# Mutational analysis of a minibinder against a MarR-type protein

The target was an HTH marR-type domain-containing protein from Actinomycetes, possibly one domain of the full protein. The site was a largely helical surface of aromatic and aliphatic side chains, flanked by acidic residues. All structures and binding outcomes below were predicted, and none was measured.

Target sequence: MTTSHNEAPARDGLMPDGAPDVMFLLSWVNHALALENAAGLSELGISTRAYCVLYKGMTGEFTQSQLGDMCGIDKTTMVVTVDELERLGLAERRLSRTDRRARIVGVTPAGEEVAAQATTIVQRIQDEVLSTVPARDRAAFIRVLSQLVEGRLSTFVQCGPQVRRRVVKAG

Starting 63-residue binder: SLVAKMIQYVIRHVRARLEKEGYTSPKNKRILSEAEELLKRVEAGETEGAKDRVFELADEHLQ

Modelled complex:
Amino acid sequence: MTTSHNEAPARDGLMPDGAPDVMFLLSWVNHALALENAAGLSELGISTRAYCVLYKGMTGEFTQSQLGDMCGIDKTTMVVTVDELERLGLAERRLSRTDRRARIVGVTPAGEEVAAQATTIVQRIQDEVLSTVPARDRAAFIRVLSQLVEGRLSTFVQCGPQVRRRVVKAG
Amino acid sequence: SLVAKMIQYVIRHVRARLEKEGYTSPKNKRILSEAEELLKRVEAGETEGAKDRVFELADEHLQ
């Protein structure tokens, strides 16, 4: 019995030999979730970038540049993002406790509350999307993703705090 | 087709955002128009480059 069907010219989601195109599938799942997260977070008046800044900013004292690196946000966009968060009362630029010449982006109590609400929204969206998949497959999917991130692909975690865009490192 | 579904997905999200904003974003209006044209072409069988294009439109919307 063959499982290879629909060898049409487009070959949606398939490699030329009929095998799944993993990169295409992962890219679309990522983009679709990003679109849904953006829509959900708009109910709080924040972007996914703003959410990342709040979430990461709560974990320590970081400069605007450090948070930009952690969130994969360029310098110009970070200025706009932090300016917006300050205007909304969710974050503020202030002096570092350990280096008075360094400015950090501090998350306010209101910012912490919005970040918690945002996390609830993002988690709900993730749960709703994954609920369309049988529970065993859902658990396996998450496990395999974690294995890849923590193992073979550990040096290229794009969303992790230590990830640098397109930087090649020995070993 | 999967690509057609992806384009429809982008259209729904961009249109919903424009409706919430009152159709004031020139960027999102362009993205919607281009996504609608792309869907028409894909439904007519013109699939070359469509996969890459729908990702570009999604990325632009997210910016």
């Amino acid at each position: 019995m063959t499982t290879s069907h629909n060898e049409a010219p487009a070959r949606d989601g398939l490699m030329p030999d009929g095998a799944p195109d993993v990169m295409f599938l992962l890219s679309w799942v990522n983009h679709a979730l990003a679109l849904e997260n953006a829509a959900g977070l708009s109910e709080l008046g924040i972007s996914t970038r703003a959410y990342c800044v709040l979430y990461k900013g709560m974990t320590g004292e970081f400069t605007q540049s450090q948070l930009g690196d952690m969130c994969g946000i360029d310098k110009t966009t970070m200025v706009v993002t932090v300016d917006e968060l300050e205007r909304l009362g969710l974050a503020e630029r202030r002096l570092s406790r350990t280096d008075r010449r360094a400015r950090i982006v501090g998350v306010t109590p209101a910012g912490e509350e919005v970040a918690a609400q945002a996390t609830t929204i993002v988690q709900r969206i993730q749960d709703e999307v994954l609920s369309t998949v049988p529970a065993r497959d859902r658990a396996a999917f998450i496990r395999v993703l974690s294995q890849l991130v923590e193992g073979r692909l550990s040096t290229f975690v794009q969303c992790g705090p230590q990830v640098r865009r397109r930087v090649v490192k020995a070993g | 087709s999967l690509v057609a579904k992806m384009i429809q997905y982008v259209i729904r999200h961009v249109r919903a955002r424009l409706e919430k904003e009152g159709y004031t974003s020139p960027k999102n209006k362009r993205i919607l128009s281009e996504a609608e044209e792309l869907l028409k072409r894909v439904e007519a069988g013109e699939t070359e480059g469509a996969k890459d294009r729908v990702f570009e439109l999604a990325d632009e919307h997210l910016q």

In the starting model, binder helices 1 and 3 lay against the target helix bearing F24, W28, H31 and L35, and the binder's N-terminus met target loop residue D12. Each candidate carried binder mutations made on the incumbent, the best design up to that point.

## Helix 3 and the aromatic patch

K51I/D59N, both in helix 3, strengthened predicted binding and became the incumbent. Position 51 lost its salt bridge to target D21 but kept target F24 and added R11, while position 59 gave up its hydrogen bond to target H31. Binder Y9 gained a hydrogen bond to the target A32 backbone. Neither mutation could be credited alone.

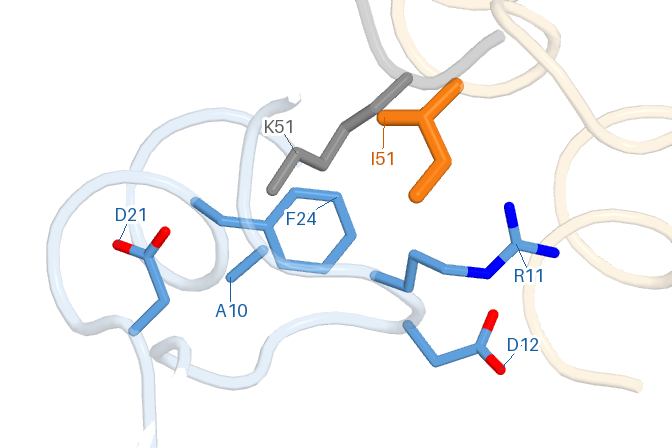
K51I is shown with target R11, D21 and F24, with the old side chain gray, the new one orange and target residues blue. In every panel, a dashed line is a polar contact in that particular model; only those that persist from model to model count as bonds in the text.

I51Q/F55H was less likely to bind, by the model, which could not place it reliably. Binder I51 had rested on target R11 and F24, and binder F55 on target F24, S27, W28 and H31. More polar replacements probably suited this aromatic patch less well.

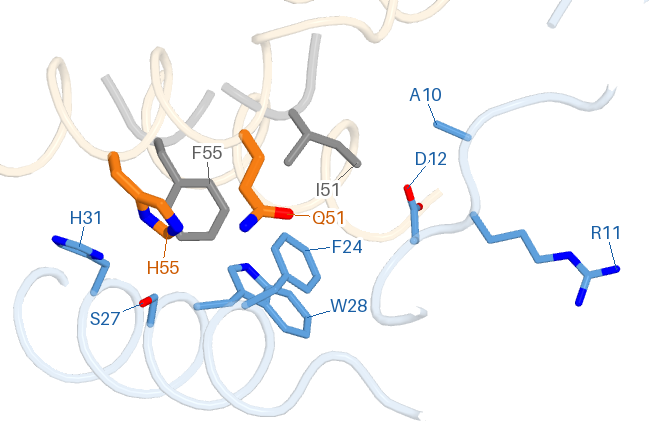
I51Q and F55H appear beside target R11, F24, W28 and H31.

With F55Y/L62Y, predicted binding was much weaker, and no dependable pose emerged. Tyrosine added a hydroxyl at 55 and bulk at 62, where leucine had fitted against target A34 and L35. Either could have disturbed the packing.

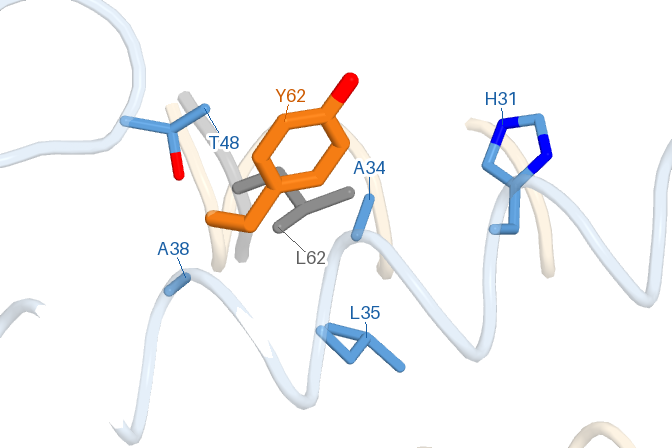
L62Y is shown near target H31, A34 and L35.

H13Q/F55H was expected to be a much weaker binder. It replaced the helix 1 ring lying on target L35 and E36 and made the ring at 55 smaller and more polar. The pose was uncertain, so lost packing was only an inference.

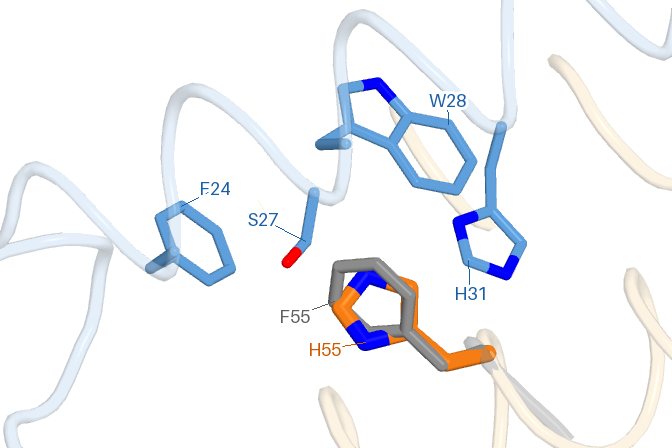
F55H is overlaid on the earlier pose, with target F24, S27, W28 and H31.

## Helix 1 and the acidic flanks

Q8R/Y9R/I51K improved the modelled interface and was carried forward. In helix 1, R9 kept tyrosine's packing on target W28 and A32, left L35, and turned a hydrogen bond with E36 into a salt bridge. Position 8 made no lasting contact before or after. The restored K51 regained its salt bridge to target D21 and hydrogen-bonded to the D12 backbone. The binder also shifted, moving its M6 from target F24 to H31. Better charge pairing plausibly contributed.

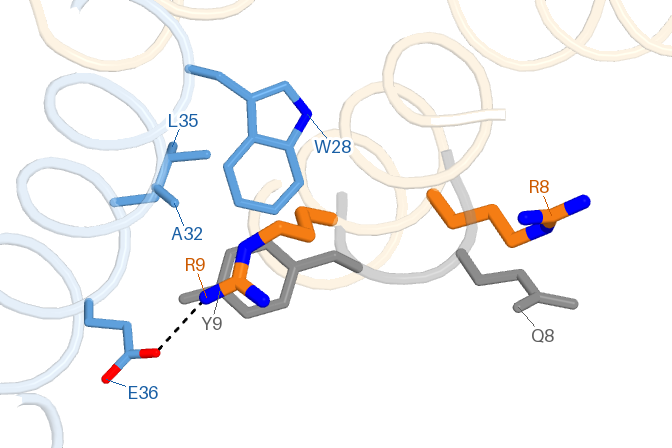
Q8R and Y9R are drawn with target W28, A32, L35 and E36.

R9G/Q63N made binding far less likely, by the model, and left the binder's placement unresolved. Glycine removed the side chain paired with target E36 and may have destabilized helix 1. The terminal Q63 had bonded to target R49 through its backbone, so that mutation's effect was harder to judge.

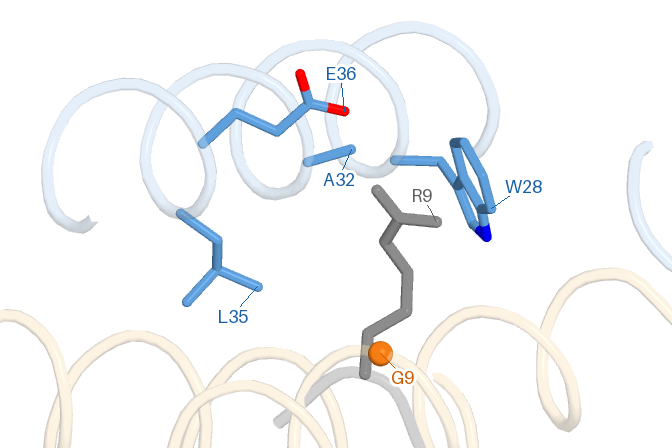
R9G appears with target W28, A32 and E36.

V3T gave stronger predicted binding and was retained. Near the start of helix 1, valine had packed against target D12 and F24. Threonine kept the backbone hydrogen bond to D12 and added one from its side chain. A similarly sized residue with a hydroxyl apparently suited this carboxylate better.

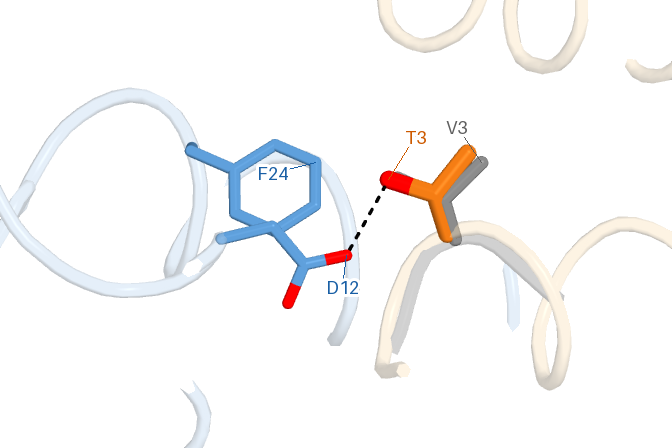
V3T is shown beside target D12 and F24.

The modelled interface deteriorated sharply with L2I/K20E, which had no reliable pose. Binder L2 had contacted target A10 and F24, with backbone hydrogen bonds to D12 and W28, an arrangement that β-branching may have upset. Glutamate at 20 replaced a salt bridge to target E43 with probable repulsion.

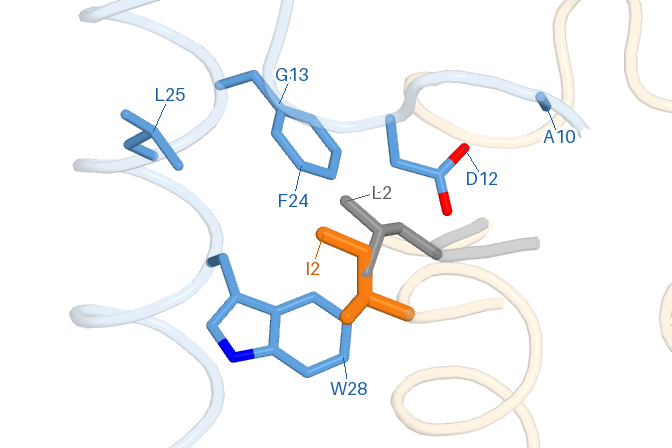
L2I is drawn among target A10, D12, F24 and W28.

K20H weakened predicted binding. The salt bridge from helix 1 to target E43 disappeared, and histidine found no stable partner. Being shorter and mostly uncharged, it was presumably a poor substitute for lysine there.

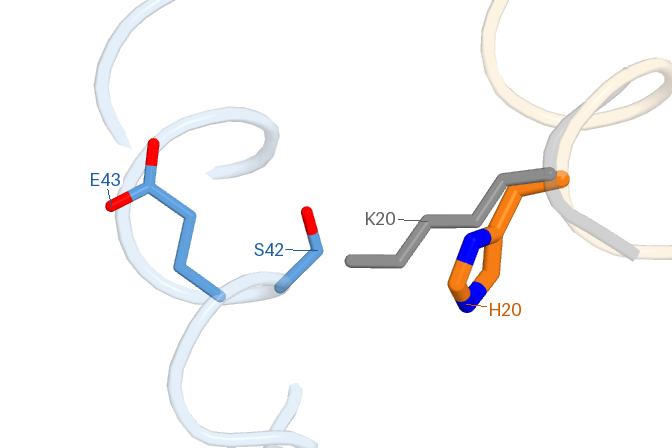
K20H appears with target S42 and E43.

## The N-terminus and the central face

T3V/F55Q was expected to bind much more weakly. It removed the hydroxyl bonded to target D12 and the ring packed against target F24, S27, W28 and H31. No trustworthy pose remained. Valine at 3 had already fared worse than threonine, and losing the ring probably added to the cost.

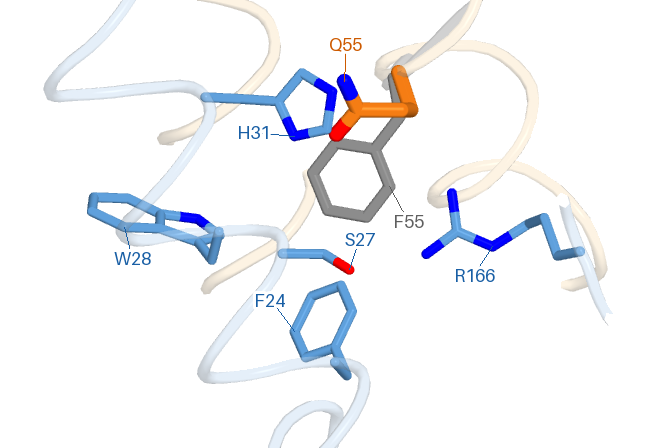
F55Q is laid onto the earlier pose beside target F24, S27, W28 and H31.

For L2F/N59T/Q63Y, predicted binding fell steeply, and the new contacts could not be established. In the incumbent, N59 hydrogen-bonded to target H31, the Q63 backbone engaged target R49, and L2 lay against target A10 and F24. Crowding by the new rings and loss of the H31 bond were both possible causes.

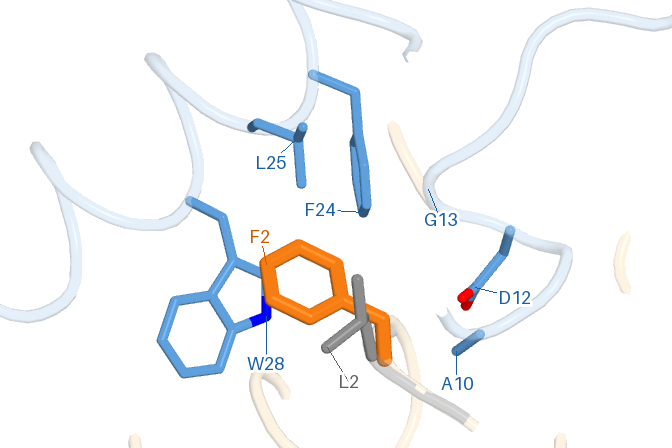
L2F is superimposed on the earlier pose, with target A10, D12, F24 and W28.

V10F/A58T was far less likely to bind, by the model, and lacked a well-defined pose. In helix 1, V10 had only grazed target L35, while A58 in helix 3 sat against target H31. Both mutations added bulk where there may have been little room.

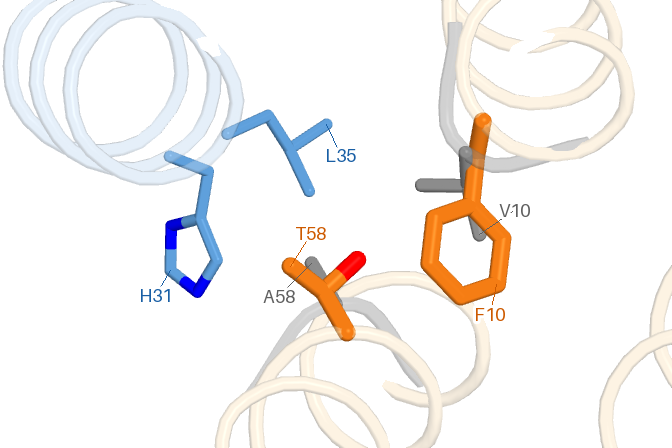
V10F and A58T are shown with target H31 and L35.

T3Y/H61W greatly weakened predicted binding, leaving the complex uncertain. Tyrosine replaced the compact threonine bonded to target D12, and tryptophan replaced a helix 3 histidine that only brushed target L35. Either large ring might have been hard to accommodate.

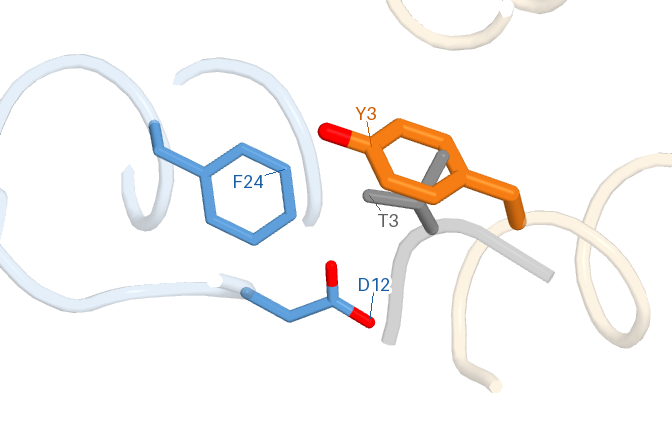
T3Y is drawn next to target D12 and F24.

With M6W/F55W, the modelled interface deteriorated severely, and no credible pose was found. Binder M6 had packed on target W28, H31 and A32, sharing W28 and H31 with binder F55. Two indoles were probably too large for this region, despite their hydrophobicity.

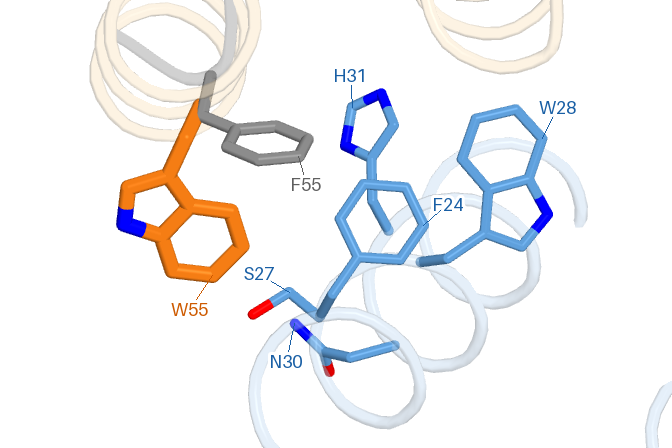
F55W appears among target F24, S27, W28 and H31.

## Contacts around target H31, L35 and E36

R9I/N59D was expected to be a weaker binder. Isoleucine at 9 kept contact with target W28 but lost A32 and the E36 salt bridge. Position 59 hydrogen-bonded to target H31 before and after, which pointed to R9I as the likelier cause.

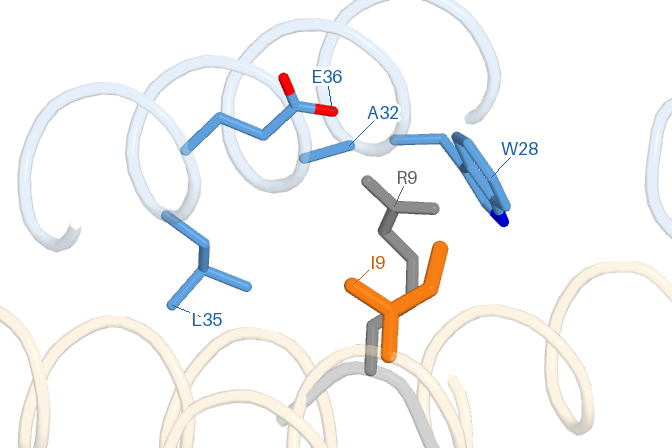
R9I is shown with target W28, A32 and E36.

N59D/H61F strengthened predicted binding and became the incumbent. D59 preserved the hydrogen bond to target H31, and F61 packed against target L35, which histidine had scarcely reached. A nonpolar ring on leucine was a plausible source of the gain, although H61F was not tested alone.

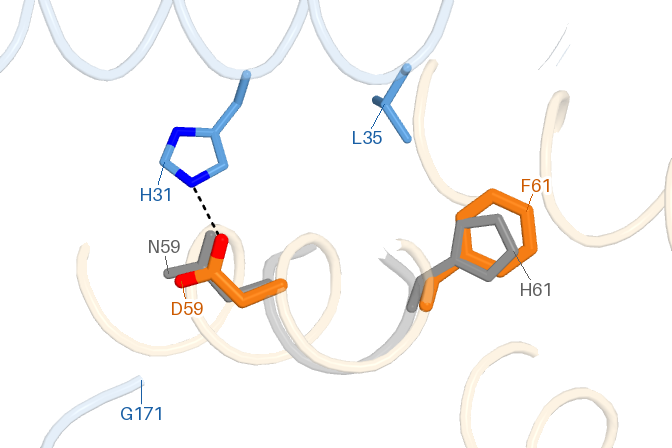
N59D and H61F are drawn with target H31, L35 and G171.

R9I/R17S was much less likely to bind, by the model. Position 9 again retained only target W28, and serine at 17, further along helix 1, lost arginine's marginal contact with target A38. New packing between binder K5 and target W28 did not compensate. Removing two positive charges near an acidic surface may explain the size of the loss.

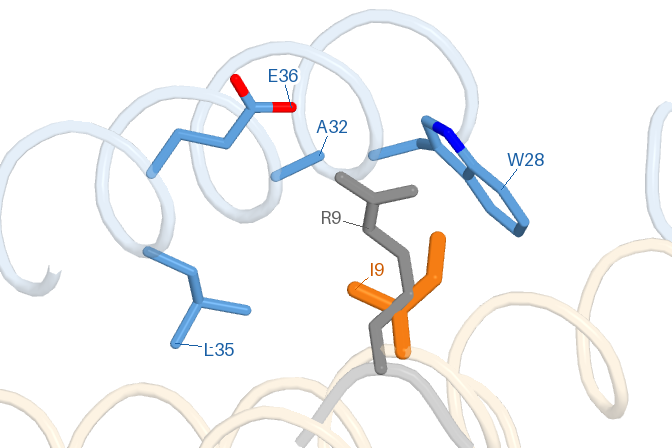
R9I appears beside target W28, A32, L35 and E36.

## The interface as a whole

The best design overall was the N59D/H61F candidate, which was expected to be a far stronger binder than the start. Its net mutations were V3T/Q8R/Y9R/H61F, since positions 51 and 59 had returned to their original residues.

Final sequence: SLTAKMIRRVIRHVRARLEKEGYTSPKNKRILSEAEELLKRVEAGETEGAKDRVFELADEFLQ

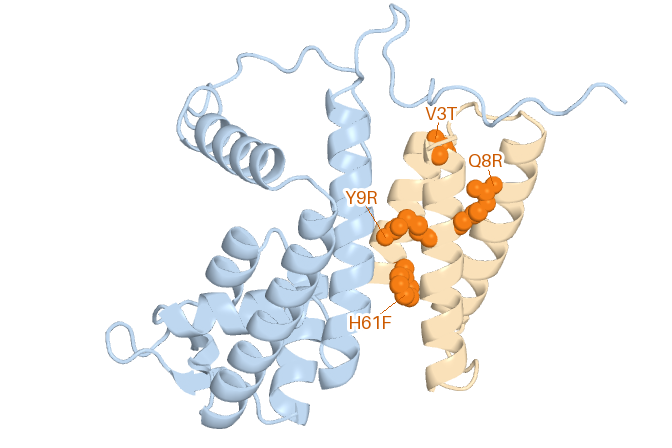
The final complex is shown with the target pale blue, the binder pale orange and side chains that differ from the start as orange spheres.

The predictions favored a closely fitted nonpolar center on the binder: L2, M6, F55 and a small A58 against target F24, W28 and H31, with F61 and L62 on target L35. Around it, they favored a small hydroxyl side chain at 3 for target D12, and long cationic side chains at 9 and 20 for target E36 and E43. Binder K51 paired with target D21, although isoleucine there also appeared in an improved candidate. Either aspartate or asparagine at 59 could hydrogen-bond to target H31.

The predictions disfavored losing the positive charge at 9 or 20, and candidates with larger rings at 2, 3, 6, 10 or 62. Every candidate that replaced F55 also had weaker predicted binding. Only V3T and K20H were tested singly, so the other preferences remained inferences from combined mutations.